How do you cover a patch of oily side chains when charged ones stand all around it? That was the problem posed by this site on an Apea-like HEPN domain-containing protein from Burkholderiales. Its helices offered valine, leucine and phenylalanine amid lysine, arginine and glutamate, and a binder had to accommodate both kinds of chemistry.

The target sequence: MPLINPFSTLAVPKELVVEFLGCFARCEYAMKASTYARDDHGIAAAAWQRLANDAGAWVQVQAGTPLDEAIELLTTAPPRLQSFGGGWQAVPLRGGHRLAQAIDAAVRVRHNLFHGGKHAPEAAPGRDAALVNAALVLVTAVVDQCPGDLRDAYNGA

The starting design, a 67-residue minibinder: SPPTPMQKDIVAEMRSLAKSLTDAARATGDPKDIQDARDVIEAAKEFLVEKYGVDPAYVNRQFAPLS

In silico complex, binder last:
């Protein structure tokens, strides 16, 4: 099968993609330099599920704000996951509360970029851009409000 | 200014992604796809300098192999 250029099938502005990837990469760096590091077969990895479950204690979400709207989109219309053998399927979000589920969805947004191009077949116009923007808003809020050594690592302390 | 360890990691992640897009564009051979990959490279370089304050000379050196 011919290779699919992920850029030509990704209906998201180039600048938004770059901004989201940079923010996500910085967050993962900070997590691996903090208590949110986990051991993945001898390699440091970011413990996103643990961060997602903890974030409810320090992330403030006010109704009607851009953050609230991002969480609503990510939890009510989350990105699908690629099926074994091809295609895409809806998979329930992980997390014990709304914010944790939204963070799980944002991680899916990152992981779905450039894997086969489309994040979901026949997506409505602008859906992929809306998901990337929502994920960016959410991850930014998490790191802006995070405490402790995660905050220190993110700020370069 | 030498890049911080965080800046190095962010640049490395952006470069790795840009390389994947460039390799995919070259595999199709479509001039439009090649130009789109170049546009992403330039957007990434501008973002690193403007958003994260990475030294432009460092950014240029890191992305030069993708040109």
């Amino acid at each position: 099968m011919p290779l699919i250029n992920p850029f030509s099938t990704l209906a998201v502005p180039k600048e938004l993609v770059v901004e989201f990837l940079g923010c996500f990469a910085r967050c993962e760096y900070a997590m691996k330099a903090s208590t949110y590091a986990r051991d993945d077969h001898g390699i440091a990895a970011a413990a996103w599920q643990r961060l997602a479950n903890d974030a409810g204690a320090w992330v403030q979400v006010q109704a009607g704000t851009p953050l609230d709207e991002a969480i609503e989109l990510l939890t009510t219309a989350p990105p699908r996951l690629q099926s074994f053998g091809g295609g895409w399927q809806a998979v329930p979000l992980r997390g014990g509360h709304r914010l944790a589920q939204a963070i799980d969805a944002a991680v899916r947004v990152r992981h779905n970029l450039f894997h086969g191009g489309k994040h979901a077949p026949e997506a409505a116009p602008g859906r992929d851009a809306a998901l990337v923007n929502a994920a960016l808003v959410l991850v930014t809020a998490v790191v802006d409000q995070c405490p402790g050594d995660l905050r220190d690592a993110y700020n370069g302390a | 200014s030498p890049p911080t360890p965080m800046q190095k990691d962010i640049v490395a992640e952006m470069r790795s992604l840009a390389k994947s897009l460039t390799d995919a564009a070259r595999a199709t051979g479509d001039p439009k796809d090649i130009q789109d990959a170049r546009d992403v490279i330039e957007a990434a370089k501008e973002f690193l300098v403007e958003k994260y304050g990475v030294d432009p000379a460092y950014v240029n050196r890191q992305f030069a192999p993708l040109s």

All structures and binding effects here were computed, and none was measured.

Two binder helices formed the interface. Helix 1 ran past target Y29, R26, L21 and F114, while helix 2 lay along target K14, V18 and E19. A script chose the swaps, making each variant from the best design at that point, which I will call the parent.

## Variant 1: A43V

Provided A43V was present, the binder's predicted hold on the target tightened greatly. The alanine on helix 2 had only grazed target V18, whereas valine settled against target K14, E15 and V18. The longer reach presumably filled a gap, outweighing a lost contact between binder F47 and target G22. This variant became the parent.

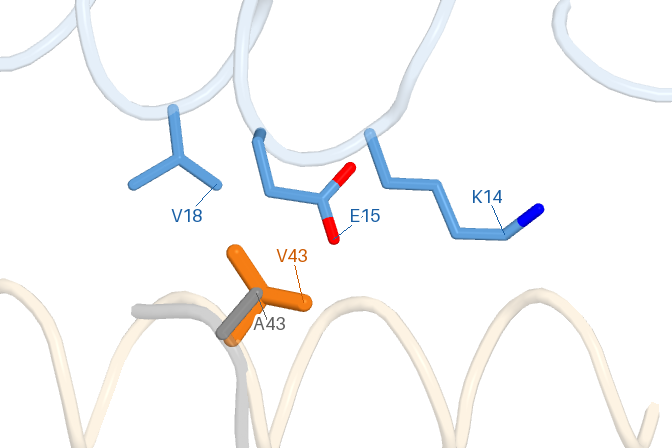
A43V beside target K14, E15 and V18, with the old side chain gray, the new one orange and the target's residues blue. The close-ups each come from a single predicted structure, whose polar contacts are dashed; some don't hold up in repeat predictions, and the text doesn't count them.

## Variant 2: M14L

The thing to know about M14L is that it greatly strengthened the modelled interaction. Both side chains reached from helix 1 to target V18 and L21, and binder Y52 actually lost its hydrogen bond and packing with target G22, so the contacts did not explain the gain. Perhaps the less flexible leucine fitted this nonpolar spot at a lower cost. The swap was carried forward.

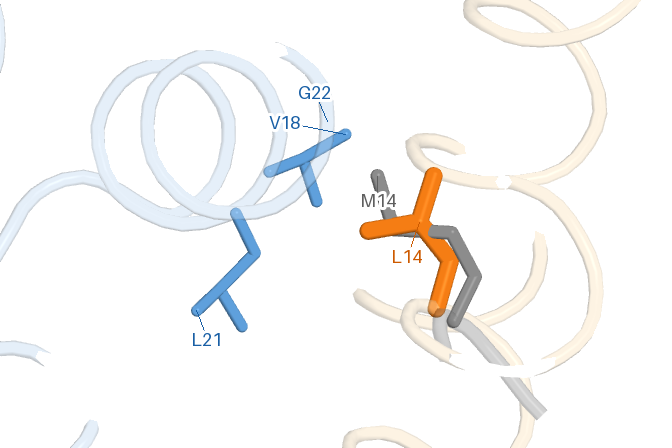
M14L with target V18, L21 and G22.

## Variant 3: D23Y/F47N

The D23Y/F47N variant's predicted affinity probably stayed level with the parent's. Binder position 23 let go of target L3, and position 47 kept target V18 but lost E19. New salt bridges, from binder D9 to target K32 and binder K51 to target E19, may have compensated. Neither swap was kept.

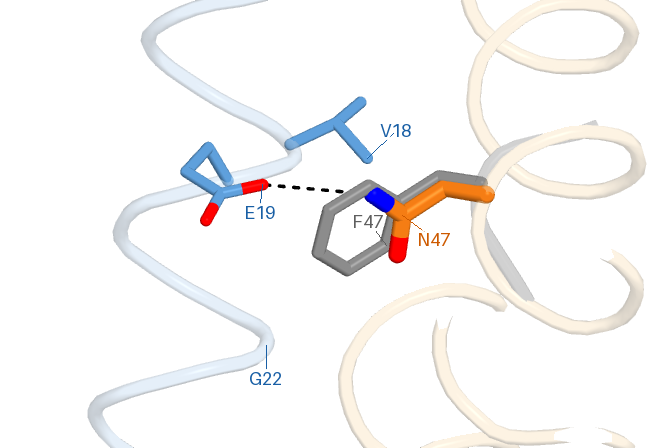
F47N with target V18, E19 and G22.

## Variant 4: D36Q/Y52H

With D36Q/Y52H installed, the design was predicted to be an equivalent binder. On helix 2, position 36 exchanged a salt bridge to target K14 for a hydrogen bond to target N5 and contact with target F7. Histidine hydrogen-bonded to target R26, where tyrosine had rested. These looked like even trades, and the parent stayed.

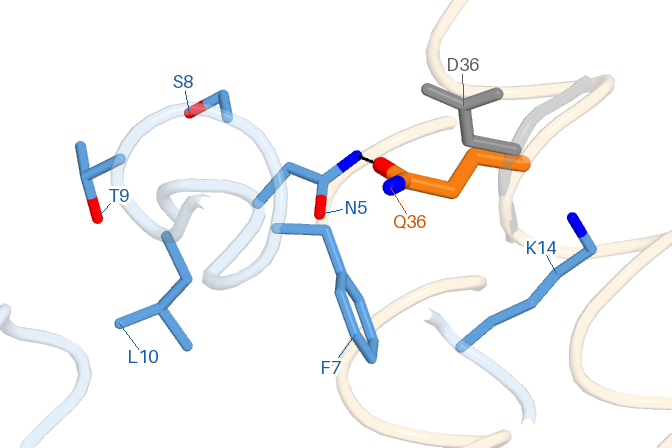
D36Q with target N5, F7 and K14.

## Variant 5: L17I

Introduced into this binder, L17I was a major setback for computed binding. Both isomers touched target L21 and F114 from helix 1, so the contacts explained little, although binder E13 slipped off target L21. Isoleucine branches next to the backbone, which may have suited the helix or the local fit poorly. The swap was dropped.

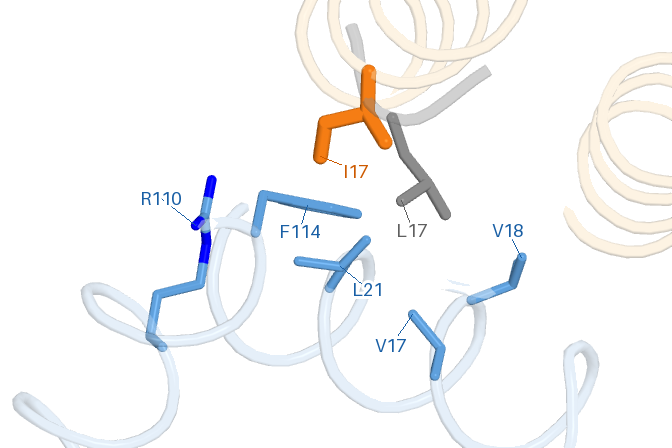
L17I with target L21, R110 and F114.

## Variant 6: M6Y

When M6Y was present, the predicted hold loosened sharply. Methionine, early in helix 1, had nestled against target R26, Y29 and A157. The variant could not be placed reliably on the target, so I can only suggest that a rigid ring failed to fit where a flexible chain had. Methionine stayed.

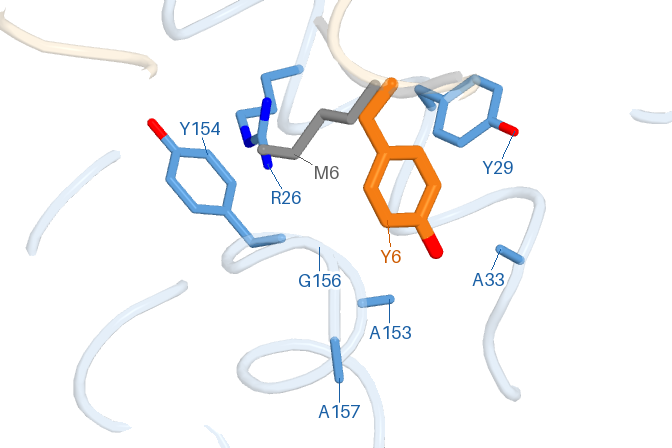
M6Y with target R26, Y29, Y154 and A157.

## Variant 7: E13D/D36Q

The thing to know about E13D/D36Q is that it weakened the predicted interaction. The shorter binder D13 kept the salt bridge to target R110, but lost target L21 and sat near the like charge of target E28. Binder Q36 gave up the bridge to target K14. Since D36Q had been tolerated alongside Y52H, suspicion fell on E13D, though it was never tested alone. Both were discarded.

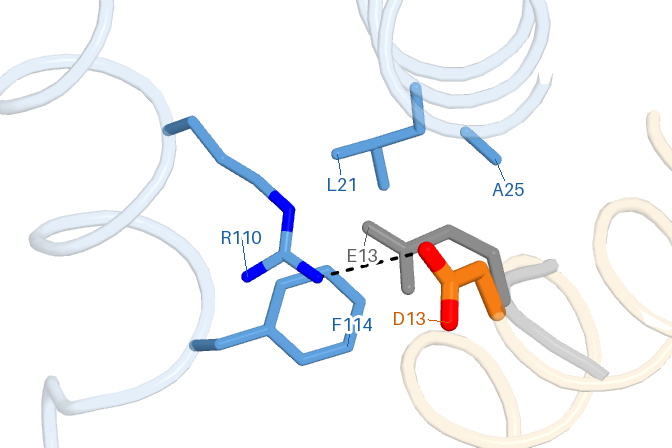
E13D with target L21, A25, R110 and F114.

## Variant 8: D23M

The D23M variant's computed affinity probably matched the parent's. Aspartate on helix 1 had leaned on target L3, while methionine scarcely reached it, suggesting that this contact mattered little. The parent was unchanged.

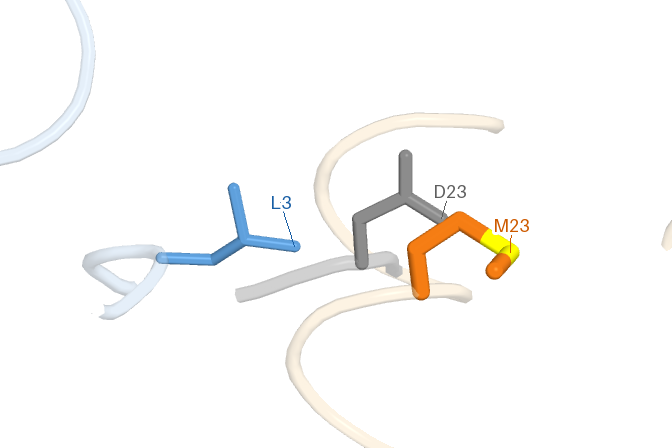
D23M with target L3.

## Variant 9: P5I/D39N

With P5I/D39N installed, the design was modelled as a far inferior binder. In the parent, binder P5 had met target Y29 and binder D39 had met target K14. No trustworthy arrangement emerged for the variant, so the cause remained open: losing proline at the start of helix 1, losing an acid near lysine, or both. The pair was rejected.

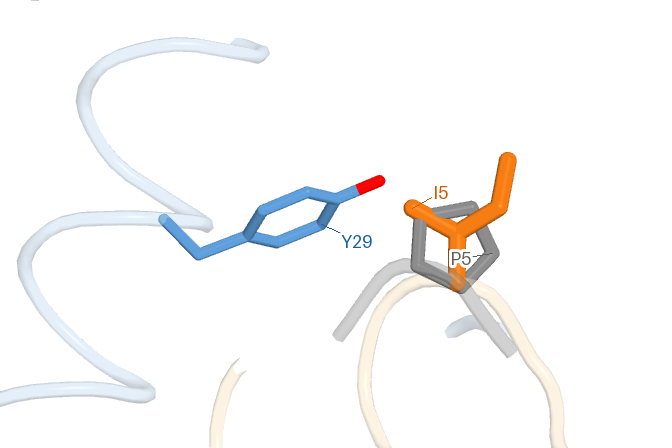
P5I with target Y29.

## Variant 10: L17F/S20I

Introduced together, L17F/S20I was an improvement for predicted binding. Leucine had touched target L21 and F114, and phenylalanine extended that to target F7, V17 and L113. One helical turn along, serine had made no lasting contact, but isoleucine lay against target F114. Binder A44 also met target V18. Fuller burial of the nonpolar patch was the likely reason, though neither swap could claim the credit alone. This became the parent.

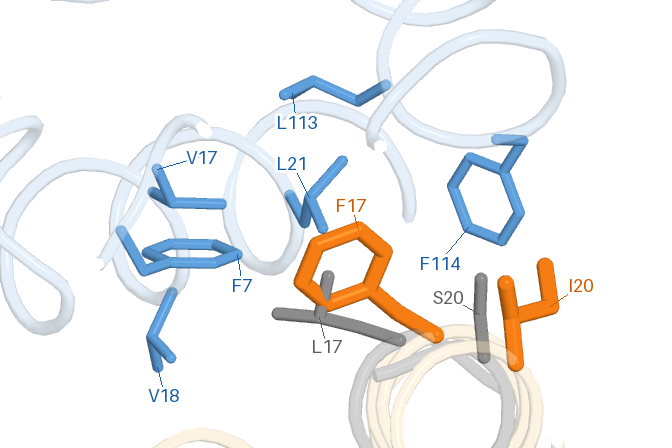
L17F/S20I with target F7, V17, L21, L113 and F114.

## Variant 11: F17R

Once F17R was present, the modelled hold loosened. Arginine still touched target L21 and F114 and hydrogen-bonded to the backbone of target L113. However, it lost target F7 and V17 and brought positive charge close to target R110, apparently costing more than the hydrogen bond repaid. Phenylalanine was retained.

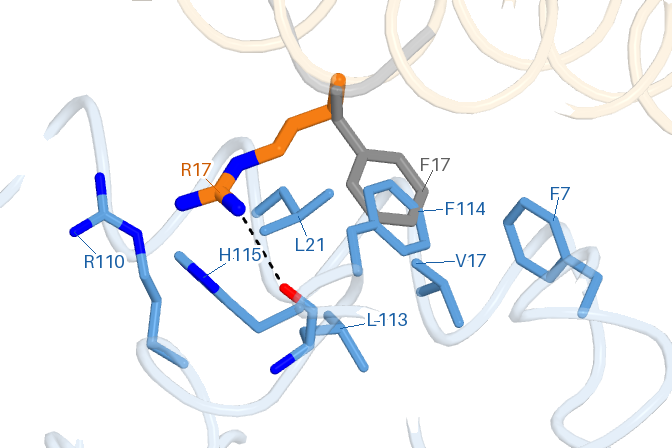
F17R with target F7, V17, R110, L113 and F114.

## Variant 12: D36L

The thing to know about D36L is that it left the computed interaction about where it was. Aspartate had made a hydrogen bond to target N5 and a salt bridge to target K14; leucine simply rested against target L10 and K14. Polar bonds compete with water, which may be why packing could replace them. The swap was not adopted.

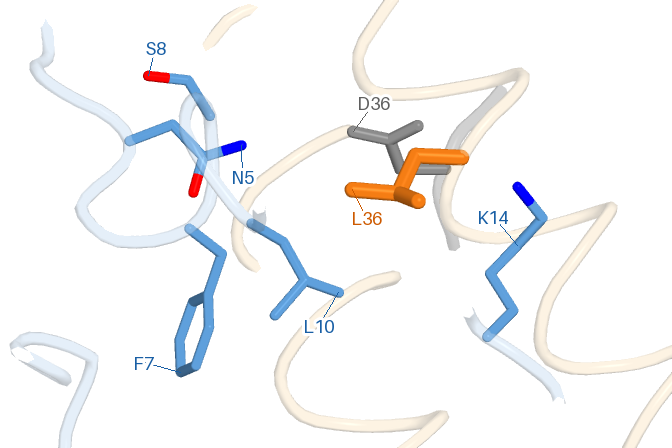
D36L with target N5, L10 and K14.

## Variant 13: Y52F

The Y52F variant's expected affinity probably stayed level with the parent's. Either ring lay against target R26, so the hydroxyl seemed dispensable. Binder I10 gained contact with target G22 without evident benefit, and tyrosine remained.

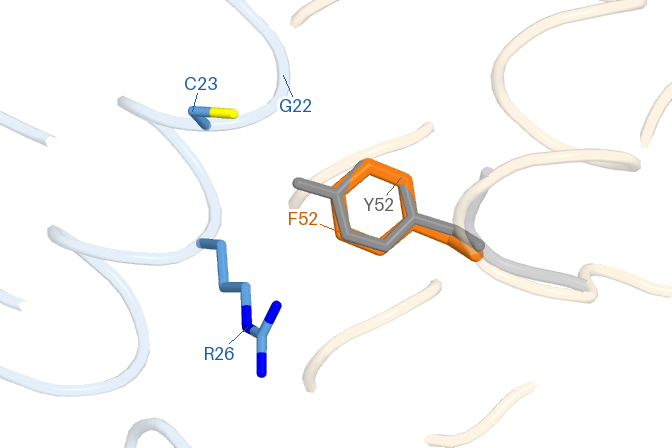
Y52F with target G22, C23 and R26.

## Variant 14: D33Q

With D33Q installed, the binder came out equivalent in the prediction. This helix 2 position traded a hydrogen bond to target N5 for contact with target S8, while binder A44 drew away from target V18. The hydrogen bond appeared replaceable, and the parent stood.

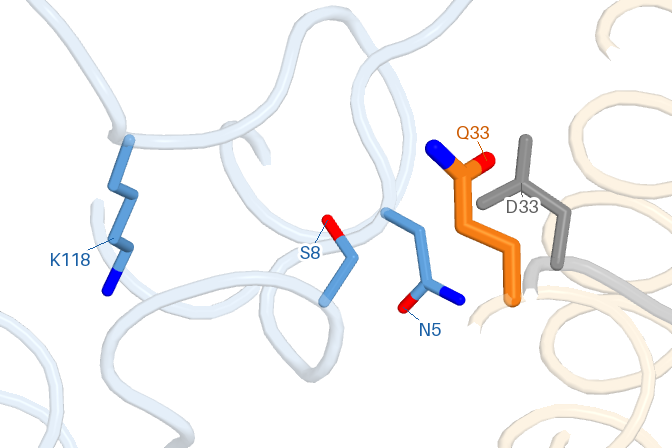
D33Q with target N5, S8 and K118.

## Variant 15: S16A

Introduced into helix 1, S16A was a neutral change for modelled binding. Serine and alanine each merely brushed target F114, so there was presumably little to lose. Serine stayed.

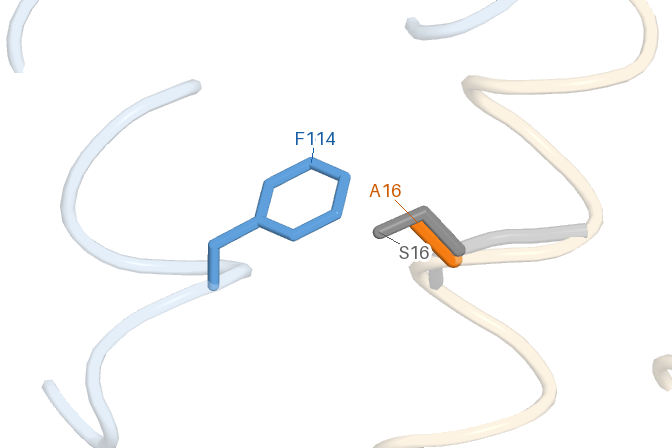
S16A with target F114.

## Variant 16: F17W

With F17W present, the predicted grip held steady. Tryptophan kept target V17, L21, L113 and F114 and added a hydrogen bond to the backbone of target L113. It lost target F7, which binder A24 picked up. The patch seemed to accept either aromatic side chain, and the parent kept phenylalanine.

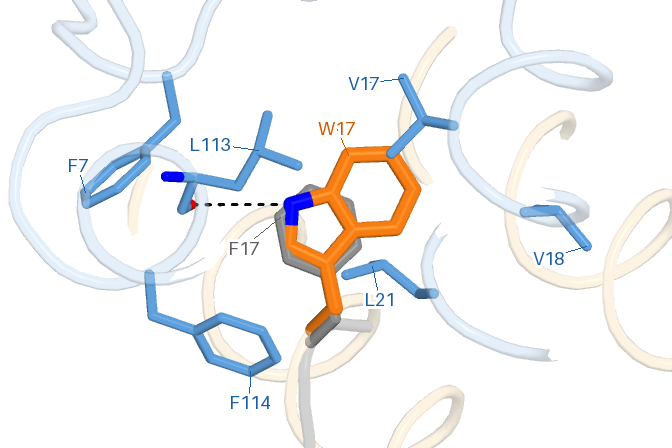
F17W with target F7, V17, L21, L113 and F114.

## Variant 17: E13M

The thing to know about E13M is that it left the predicted interaction essentially alone. Methionine gave up the salt bridge but still lay against target R110, L21, A25 and F114. Set beside the aspartate variant, this suggested that reach mattered more than charge at binder position 13. The swap was not carried forward.

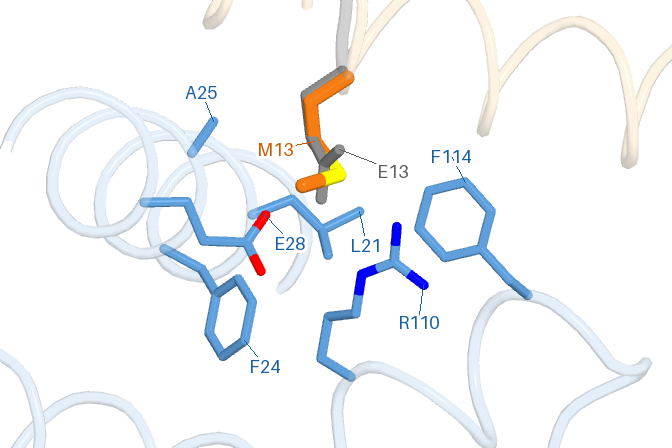
E13M with target L21, A25, R110 and F114.

## Variant 18: V43K

The V43K variant's modelled affinity probably remained on a par with the parent's. Lysine lost valine's contacts with target K14 and V18 but formed a salt bridge with target E15. Charge pairing apparently made up for packing, and the original alanine had offered little of either. Valine remained.

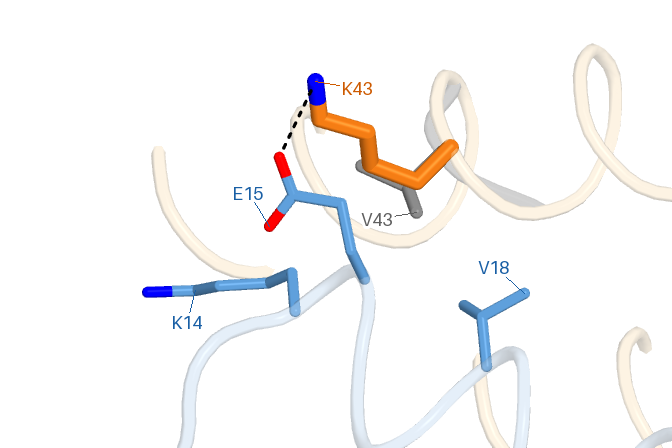
V43K with target K14, E15 and V18.

## Variant 19: I10W/A44Q

With I10W/A44Q installed, the design was predicted to be a much poorer binder. Binder position 10 still met target A25 and R26, and position 44 still met target V18. Yet binder M6 lost target R26 and Y154, and binder E13 lost target L21, while binder F47 and Y52 gained target G22. Added bulk from either swap may have levered helix 1 away. Neither was kept.

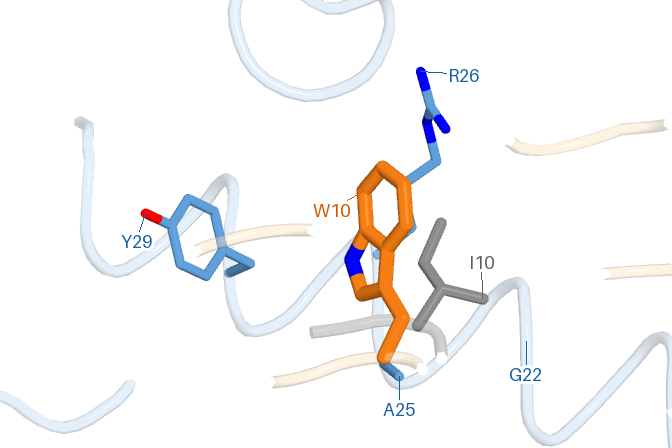
I10W with target G22, A25, R26 and Y29.

## What the predictions favored

The best design overall was variant 10, carrying M14L/L17F/S20I/A43V, and its predicted binding was far better than that of the starting design.

Its sequence: SPPTPMQKDIVAELRSFAKILTDAARATGDPKDIQDARDVIEVAKEFLVEKYGVDPAYVNRQFAPLS

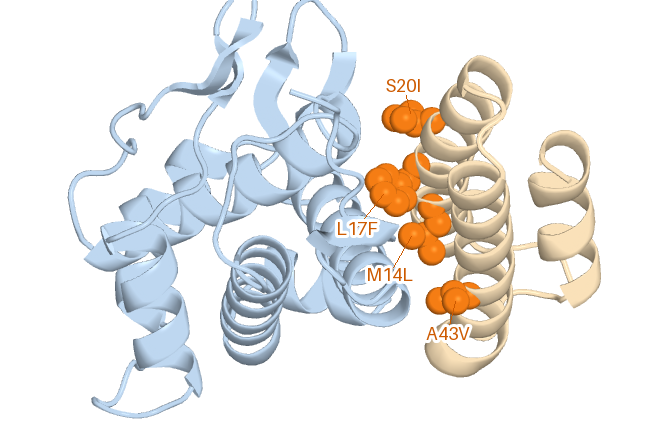
The whole final complex, with the target pale blue, the binder pale orange and the side chains that differ from the start as orange spheres.

So what did this target want? The predictions favored a closely fitted nonpolar center. On binder helix 1, that meant leucine at 14 against target V18 and L21, and phenylalanine or tryptophan at 17 against target L21, L113 and F114, accompanied by isoleucine at 20. Methionine at 6 and isoleucine at 10 covered the region around target R26. On helix 2, position 43 needed more reach than alanine, either valine for packing or lysine to pair with target E15.

The surroundings were more forgiving. Binder position 13 accepted long side chains, charged or neutral, and positions 16, 23, 33, 36 and 52 each tolerated a single swap without predicted gain.

The predictions argued against isoleucine or arginine at binder position 17 and tyrosine at 6. They also disfavored the pairs E13D/D36Q, P5I/D39N and I10W/A44Q, though blame within each remained uncertain. Overall, they favored matching the shape of the oily patch while keeping like charges apart along its rim.